# Mutating a minibinder against a leucine-rich repeat protein

The starting design is a helical minibinder of 68 residues. Its first two helices lie against strands and neighboring loops of the target, a leucine-rich repeat domain-containing protein from Fontibacillus solani.

Starting binder: SAELERRLYNIIEENVEFLLLHEEDDPDVGDELERIFNFLRRNFGARLITRLLRRAFRDVRRELARRQ

Target, possibly one domain of the full protein: MISVHIPEGVTTIGEAAFHFCENLEYVNIPKSMMHIGRNAFDKCNRLQTITIPSDTISIGEAAFCNKGLQSIEVDENNPYYSSEDGILFNKDKTTLLAYPSQRKRPFYLVPSSVTEIADCDRMADIGQIFIPASVTKIGDDAFLGGIVMSIQTTLRIQARMGTCLIKIKPI

The predicted pose of the binder on its target:
């Protein structure tokens, strides 16, 4: 088991700090952590879980863009972020920020509070995603490029019923 | 339409299969799928979705029993 213990008092994980740490299986994020940089855990493909502490105020783009994550958890006292079912949101759950690519279910219902799905190219592995009509913005890289066009077509077909039903084809 | 109903059945069948294969080892799978089934009922009609669910449970149980 390859693990990293980040000492208490460290406040920042820099951009790409653990980029290509392909064998990293565990990291302890200390409660002092305020900033998690862009791509911080990109290509950490054996990292299965991560817990975001209450003092974290920024998480950079693609910080958790890897193939190993099953769950992202956020301390319930964090005022900027939240988690539900292992999925990362902003606090009020209006933005879905990250979906762990190895989440153990081939289906997901996006909460009706969500209006925006941020860029994260790992959602393409979900199988079935159910997108409510409240979602009006989907990031260009939220799915693989071909899937983005299919989702827009599905949204248009389902708009009369206030729903979006998308089946993501396996590659 | 018939095409929509066929697509809904296929989606429901896959979800029911996952439920029946994992419900003993994953205590939260039933709750997540119930939210999905309620979403489908609200948006496509409760009577239709309940009928498709009953059919899917019957068909998947039969198929899983045959595999044993």
């Amino acid at each position: 088991m390859i693990s990293v213990h980040i000492p208490e008092g460290v406040t920042t994980i820099g951009e790409a700090a653990f980029h290509f740490c392909e064998n990293l299986e565990y990291v302890n994020i200390p409660k002092s952590m305020m900033h998690i940089g862009r791509n911080a855990f990109d290509k950490c493909n054996r990292l299965q879980t991560i817990t975001i502490p209450s003092d974290t105020i920024s998480i950079g783009e693609a910080a958790f863009c890897n193939k190993g994550l099953q769950s992202i958890e956020v301390d319930e006292n964090n005022p900027y972020y939240s988690s539900e079912d292992g999925i990362l949101f902003n606090k009020d759950k209006t933005t879905l920020l990250a979906y762990p690519s190895q989440r153990k279910r081939p289906f997901y219902l996006v909460p009706s509070s969500v209006t925006e799905i941020a860029d994260c190219d790992r959602m393409a592995d979900i199988g079935q995603i159910f997108i409510p009509a409240s979602v009006t913005k989907i990031g260009d890289d939220a799915f693989l490029g071909g899937i983005v066009m299919s989702i827009q077509t599905t949204l248009r077909i389902q708009a009369r019923m206030g729903t979006c039903l998308i089946k993501i084809k396996p590659i | 339409s018939a095409e929509l109903e066929r697509r809904l059945y296929n989606i429901i069948e896959e979800n029911v299969e996952f439920l029946l294969l994992h419900e003993e080892d994953d205590p939260d799978v039933g709750d997540e799928l119930e939210r999905i089934f309620n979403f489908l009922r609200r948006n496509f009609g409760a009577r239709l979705i309940t009928r498709l669910l009953r059919r899917a449970f019957r068909d998947v149980r039969r198929e899983l029993a045959r595999r044993q």

Binder residues I11, F18, L33, I36, F39 and L40 cover a largely hydrophobic patch centered on target F107 and F130. Beside it, binder D26 forms a salt bridge with target R105, binder E32 with target R103 and R105, and binder R35 with target D85. Binder E14 and N15 hydrogen-bond to target Q128.

All structures here, and all verdicts on whether binding rises, falls or holds, come from computation rather than measurement. Each mutant is built on the parent sequence, the best design so far, and compared with it.

## Mutant 1

What happens with E to S at position 32, L to T at 33, R to F at 35 and I to Y at 36?

Result: Computed binding goes down sharply, and the binder cannot be placed reliably. Serine and phenylalanine lack the charges that paired with target R103, R105 and D85, while threonine and tyrosine alter the aliphatic surface facing target F107 and F130. Any of these could contribute.

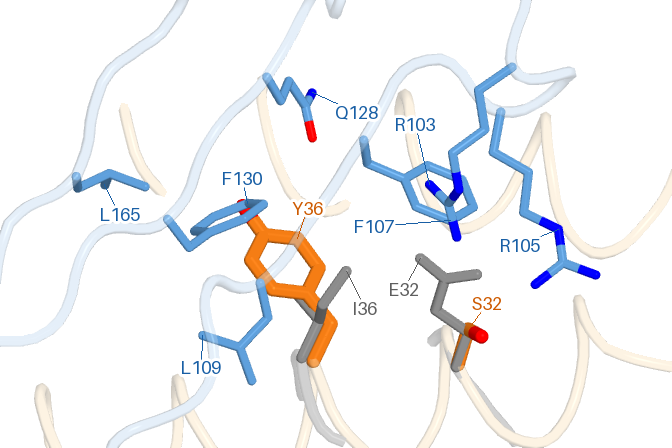
I to Y at 36 and E to S at 32, overlaid on the parent pose near target R103, R105, F107 and F130, with old side chains gray, new ones orange and target residues blue. Dashes in these pictures mark polar contacts in a single prediction; the description keeps to bonds found in a majority of the models.

## Mutant 2

How does the binder fare with I to V at position 11, D to K at 26, E to D at 32 and L to N at 40?

Result: It ranks far worse, with no dependable docking. Lysine puts a positive charge where an acid paired with target R105, and asparagine puts a polar amide where leucine met target F130. Both are plausible causes, though the shortened side chains at 11 and 32 may also matter.

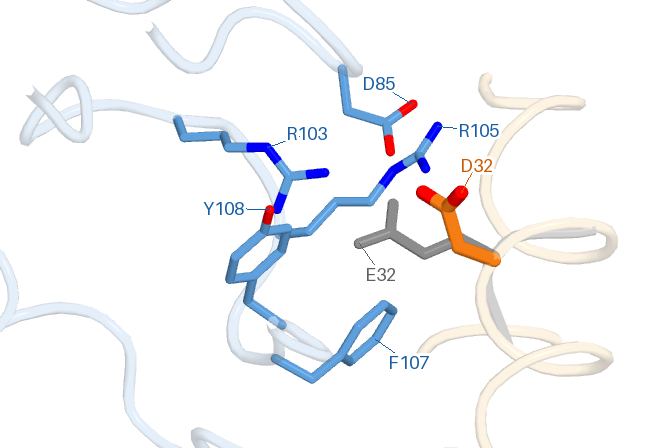
E to D at 32, overlaid on the parent pose near target D85, R103 and R105.

## Mutant 3

What follows from L to K at position 8 and L to F at 33?

Result: A large predicted loss follows, and the binding mode becomes uncertain. In the parent, binder L8 only grazes target L165, whereas binder L33 rests on target F107. A rigid ring may fit poorly in that leucine's space, but the new charge at 8 cannot be ruled out.

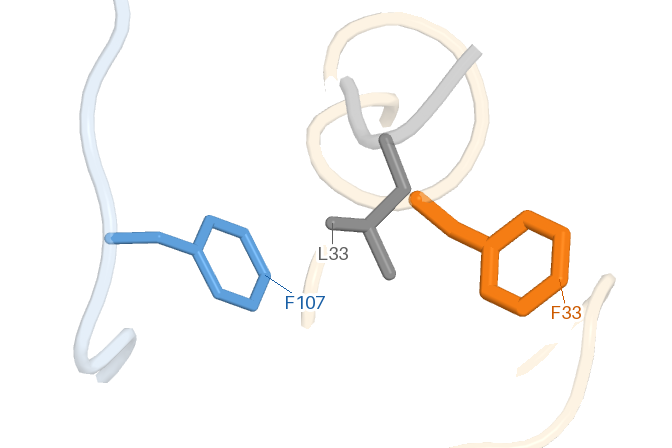
L to F at 33, superimposed on the parent pose beside target F107.

## Mutant 4

What is the effect of D to S at position 26, E to R at 32, R to Q at 35 and I to V at 36?

Result: The mutant underperforms badly in silico and has no trustworthy pose. The charges that paired with target R103, R105 and D85 are removed or reversed, and an arginine at 32 would probably repel the target's arginines. Valine also offers less surface to target F107 and F130.

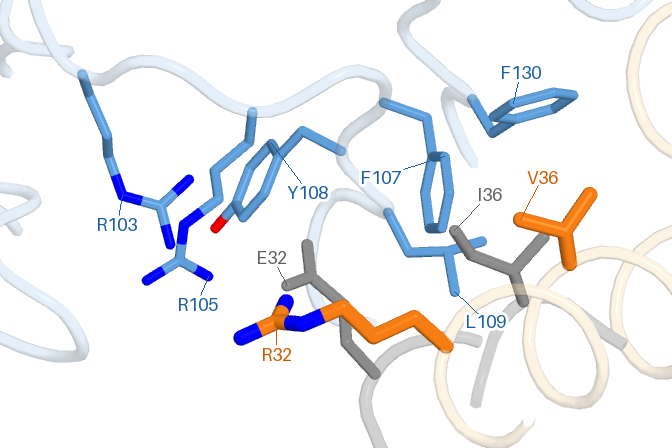
E to R at 32 and I to V at 36, with target R103, R105, F107 and F130.

## Mutant 5

Where do I to Q at position 11 and F to M at 39 leave the design?

Result: It ranks far worse, and its placement is unresolved. Both original residues touch target F130, with binder F39 also covering target L109 and P132. A polar glutamine and a flexible methionine probably cover this hydrophobic area less well.

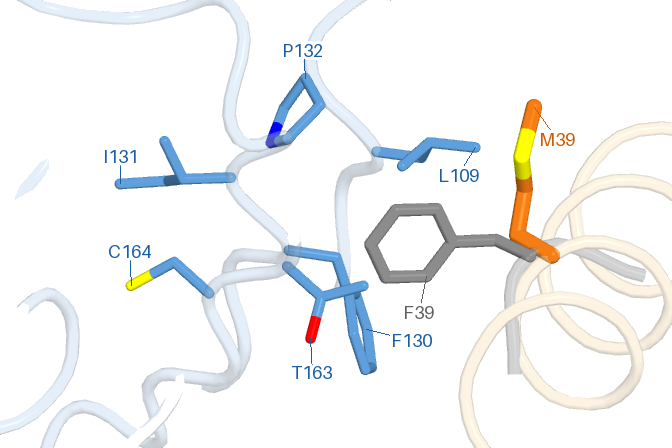
F to M at 39, overlaid on the parent pose near target L109, F130 and P132.

## Mutant 6

What comes of E to Q at position 32 and L to I at 40?

Result: The pair is expected to hurt greatly, and no reliable complex emerges. Glutamine keeps glutamate's shape but cannot form salt bridges with target R103 and R105. Isoleucine branches closer to the backbone than leucine and may meet target F130 differently. Even conservative mutations can remove the feature an interface uses.

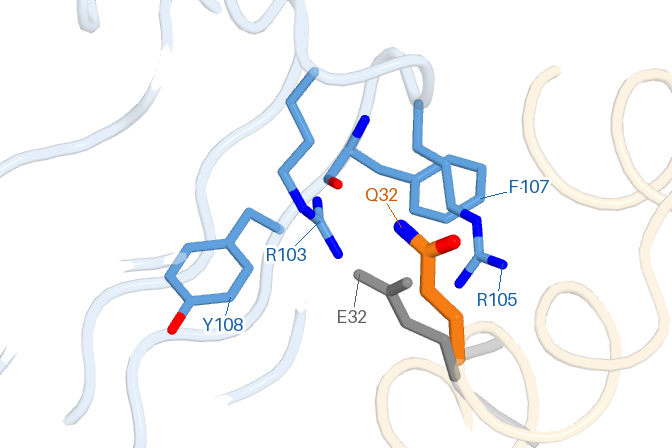
E to Q at 32, superimposed on the parent pose near target R103 and R105.

## Mutant 7

How do V to W at position 29, R to K at 35, N to Q at 43 and F to L at 44 affect the ranking?

Result: The mutant ranks far worse and cannot be docked with confidence. Tryptophan may be too bulky where valine lay against target R105. The other mutations alter residues that met target D85, T163, Q158 and M161, so the cause remains open.

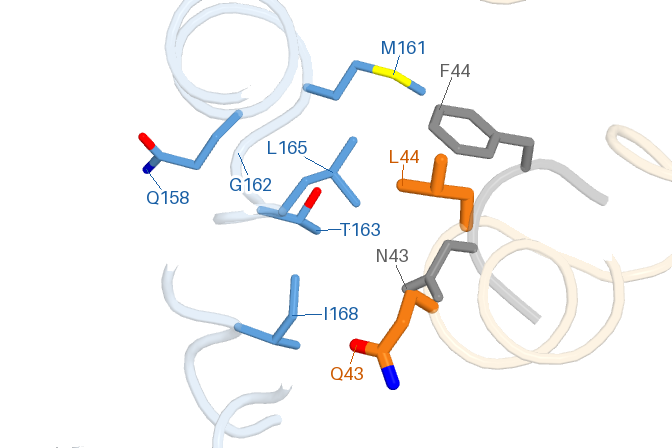
F to L at 44 and N to Q at 43, with target Q158, M161 and T163.

## Mutant 8

What do L to N at position 8 and L to M at 40 do?

Result: Computed binding falls steeply, leaving the pose in doubt. Methionine may not reproduce leucine's fit against target F130. Binder L8 hardly reaches the target, so any harm from asparagine, a poor helix former, may act through the binder's own fold.

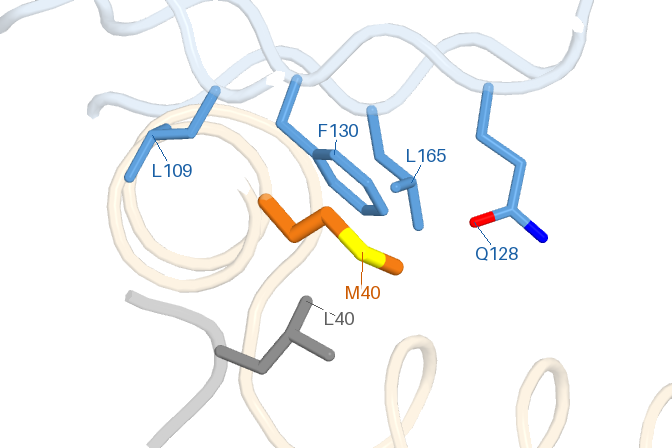
L to M at 40, overlaid on the parent pose near target L109, F130 and L165.

## Mutant 9

What happens with R to W at position 7 and F to Y at 18?

Result: Computed binding goes up. Binder R7 had no lasting contact, but tryptophan reaches target I157 and I166, plausibly extending the hydrophobic interface. Tyrosine keeps the old ring's contacts with target R105, P106 and F107. Nearby, binder D25 gains a salt bridge with target K104, and binder D26 and V29 settle against target R105 and F107, respectively. Neither mutation can be credited alone, and both enter the parent sequence.

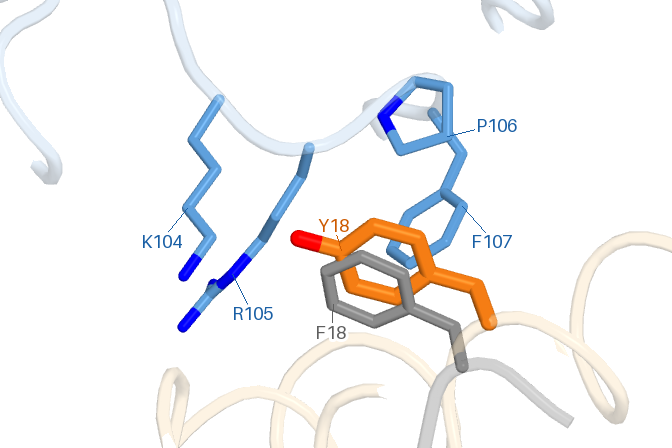
F to Y at 18, with target K104, R105, P106 and F107.

## Mutant 10

How does the binder fare with I to L at position 11, E to D at 14, R to N at 35 and L to F at 40?

Result: It underperforms in silico. Leucine at 11 touches target Q128 but loses the backbone hydrogen bond to it and the contact with target F130. The shorter aspartate at 14 also loses its hydrogen bond to target Q128. These losses seem the likelier explanation, since position 35 was already marginal in this parent and binder F40 still meets target F130.

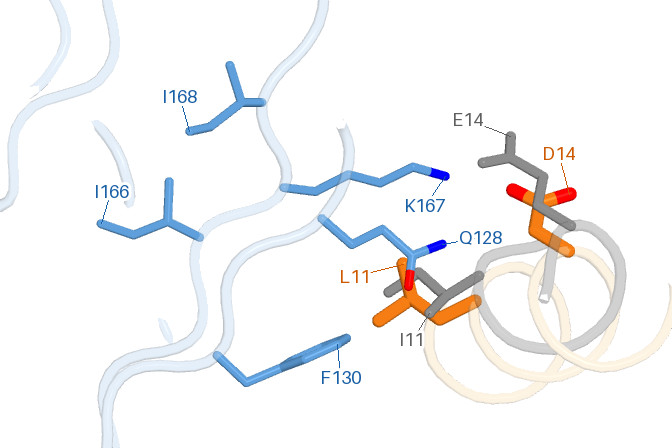
I to L at 11 and E to D at 14, with target Q128 and F130.

## Mutant 11

What is the effect of D to E at position 28 and L to F at 33?

Result: The predicted loss is large. Glutamate gains a salt bridge with target R105 but approaches the like-charged target D85, and phenylalanine fails to keep leucine's contact with target F107. The binder shifts, gaining some contacts through I11 and N15 while losing others, including D25's bridge to target K104. As in mutant 3, a ring at 33 is suspect, though not isolated.

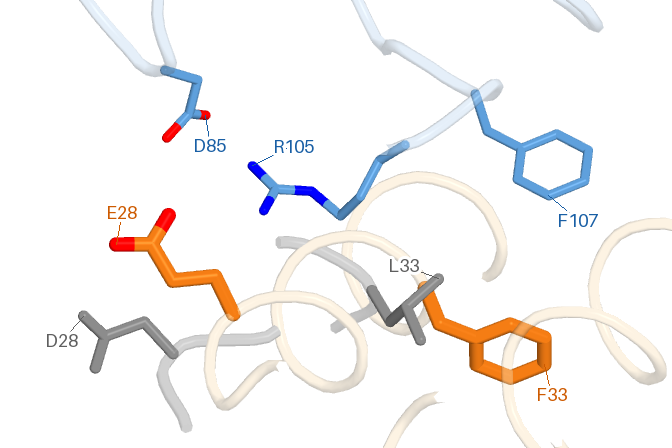
D to E at 28 and L to F at 33, with target D85, R105 and F107.

## Mutant 12

What follows from E to L at position 32 and L to K at 40?

Result: Computed binding drops sharply, and no credible pose remains. Leucine cannot pair with the charges of target R103 and R105, while lysine brings a charge to the nonpolar ring of target F130. Each site appears to receive the chemistry that would suit it least.

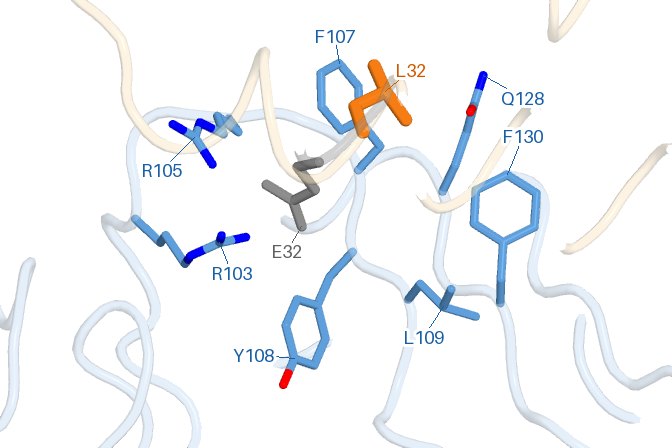
E to L at 32, overlaid on the parent pose near target R103, R105 and F107.

## Mutant 13

Where do E to R at position 32 and F to M at 44 leave the design?

Result: It ranks far worse, without a settled binding mode. Charge reversal beside target R103 and R105 is again a likely cause. Removing the ring that lay against target M161 and C164 may add to the damage.

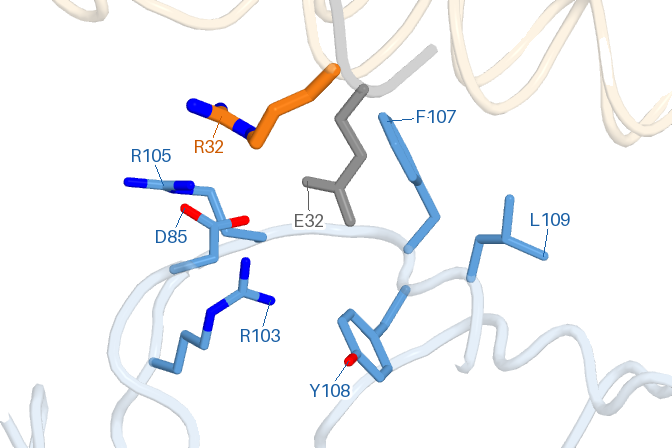
E to R at 32, with target D85, R103 and R105.

## Mutant 14

What comes of D to Y at position 25 and V to Y at 29?

Result: These are expected to hurt severely, and the complex cannot be modelled with confidence. Position 25 gives up the acid that paired with target K104. At 29, a large aromatic may crowd the space valine occupied against target R105 and F107, echoing mutant 7.

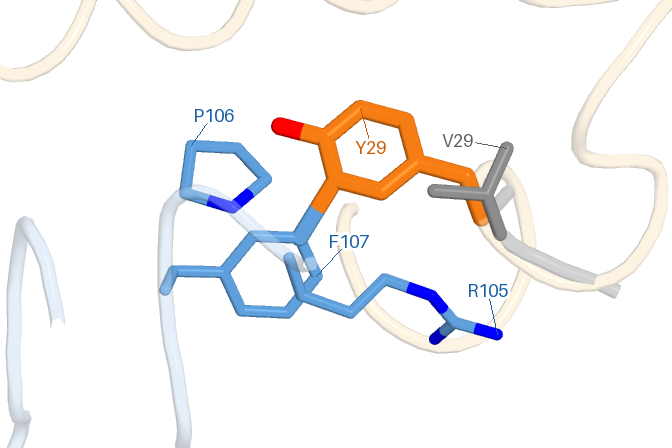
V to Y at 29, with target R105, P106 and F107.

## Mutant 15

What do I to R at position 11, N to M at 15, D to G at 28 and T to D at 50 do?

Result: The mutant outperforms its parent in silico. Arginine leaves target F130 but keeps the backbone hydrogen bond to target Q128, adding further hydrogen bonding and packing there. Methionine trades asparagine's bond to target Q128 for contact with target F107 and F130, so positions 11 and 15 seem to exchange polar and hydrophobic roles.

The pose shifts, bringing binder I36 against target Y108 and L109 and taking binder E32 off target F107. Positions 28 and 50 make little or no contact before or after, although indirect effects are possible. All four mutations join the parent sequence.

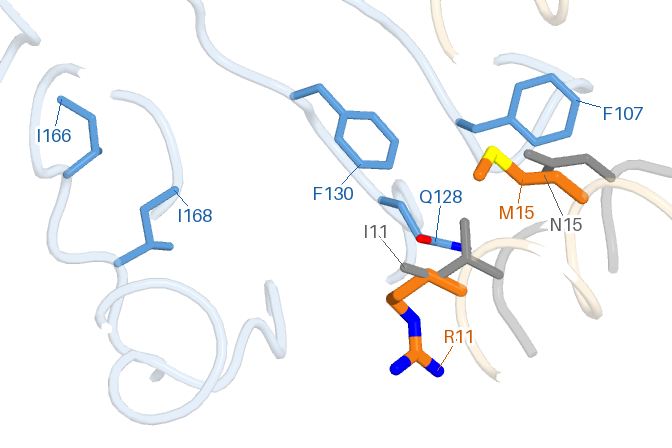
I to R at 11 and N to M at 15, with target F107, Q128 and F130.

## Mutant 16

How do S to A at position 1, E to G at 3, E to D at 14 and L to N at 33 affect binding?

Result: Computed binding goes far down. Aspartate at 14 again loses the hydrogen bond to target Q128, and binder R11 loses its backbone bond to that residue. Asparagine at 33 still touches target F107, but an amide is probably a poorer partner for the ring. Positions 1 and 3 stay off the target, though glycine could loosen the helix.

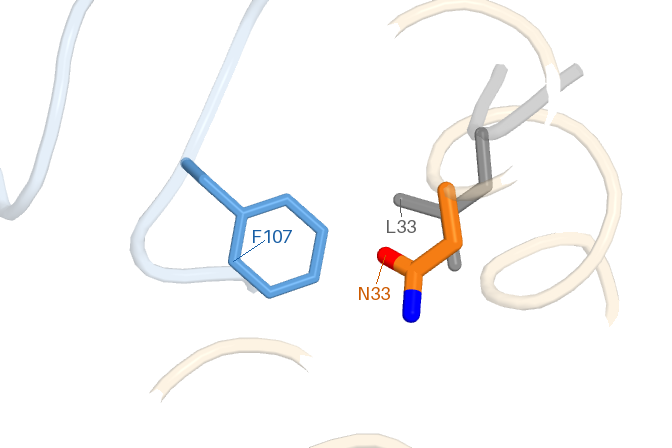
L to N at 33, beside target F107.

## Mutant 17

What happens with L to Y at position 19 and D to E at 25?

Result: Computed binding is essentially unchanged, and the parent sequence is kept. Neither residue at 19 makes steady contact with the target. Glutamate at 25 loses the salt bridge with target K104, while binder E32 gains a hydrogen bond to the backbone of target L109. The bridge may be dispensable, or the new bond may offset its loss.

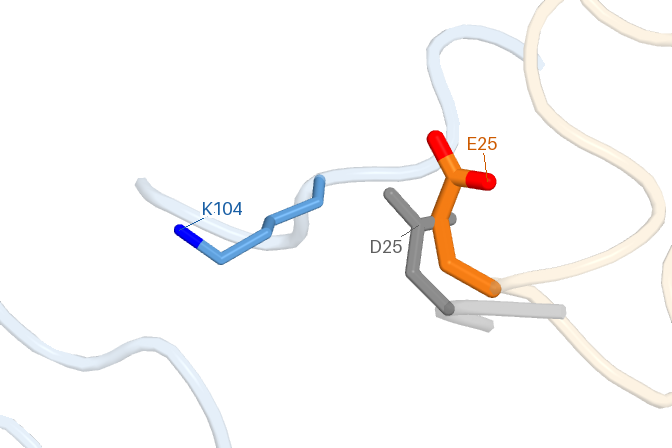
D to E at 25, with target K104.

## Mutant 18

What is the effect of E to Y at position 3 and R to M at 11?

Result: The mutant ranks worse. Methionine lies against target Q128 and F130 but makes none of arginine's hydrogen bonds to Q128. Since position 3 remains out of contact, the likely lesson is that hydrophobic contact at 11 does not replace those bonds.

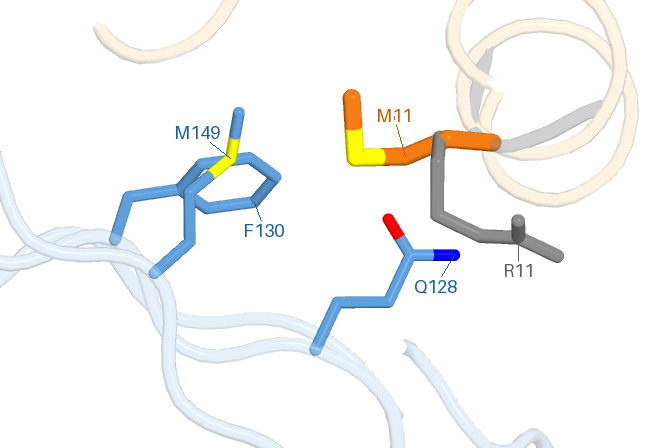
R to M at 11, with the old binder overlaid on the new pose near target Q128, F130 and M149.

## Mutant 19

What follows from Y to F at position 18 and P to M at 27?

Result: There is a predicted loss. Phenylalanine retains the contacts with target R105, P106 and F107, but methionine loses the backbone hydrogen bond that binder P27 made with target R105. Binder D25 also parts from target K104, and binder E32 from target Y108. Proline's rigidity may organize this loop, although a role for the tyrosine hydroxyl cannot be excluded.

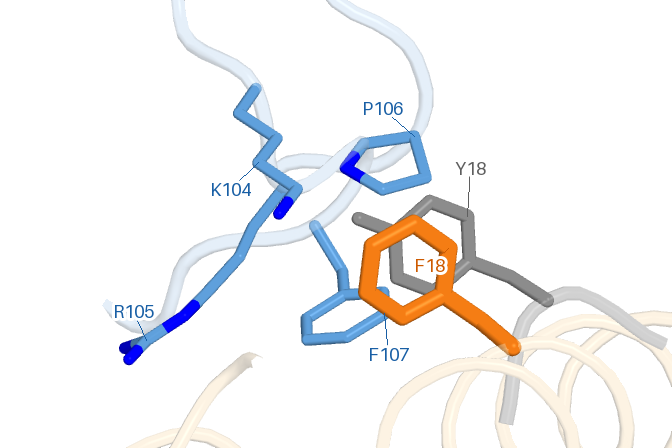
Y to F at 18, with target K104, R105, P106 and F107.

## The resulting design

The best design is mutant 15, which also inherits the mutations of mutant 9. It ranks far better than the start, and its interface is predicted with confidence.

Final sequence: SAELERWLYNRIEEMVEYLLLHEEDDPGVGDELERIFNFLRRNFGARLIDRLLRRAFRDVRRELARRQ

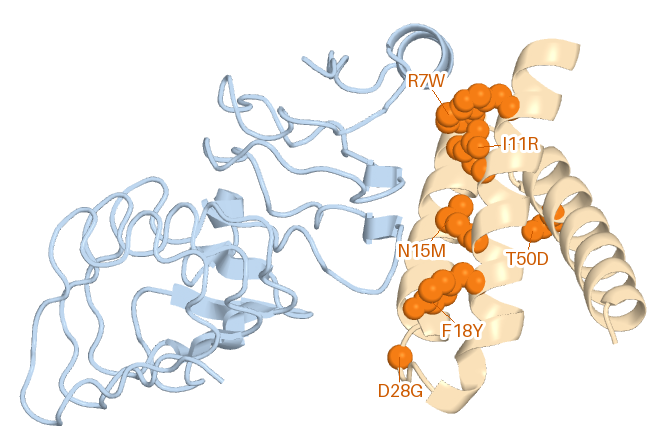
The final complex, with the target pale blue, the binder pale orange and side chains that differ from the start as orange spheres.

## What this target wants from a binder

The predictions favor a closely fitted hydrophobic face over target F107, L109 and F130, supplied by binder M15, V29, L33, I36, F39 and L40, with an aromatic ring at 18 against target R105, P106 and F107. At the edge, binder W7 and F44 end up against target T153 and I157, respectively.

Beside that face, they favor acids at binder positions 26 and 32 for target R105, with E32 also reaching target R103, and proline at 27 in the loop. Binder D25's bridge to target K104 looks more negotiable. Target Q128 appears best served by long hydrogen-bonding side chains, here binder R11 and E14.

The predictions disfavor neutralizing or reversing the charge at 32, shortening E14, placing bulky rings at 29 or 33, and putting polar residues at 33 or 40. Because every mutant combines mutations, these preferences are inferences from the overall pattern.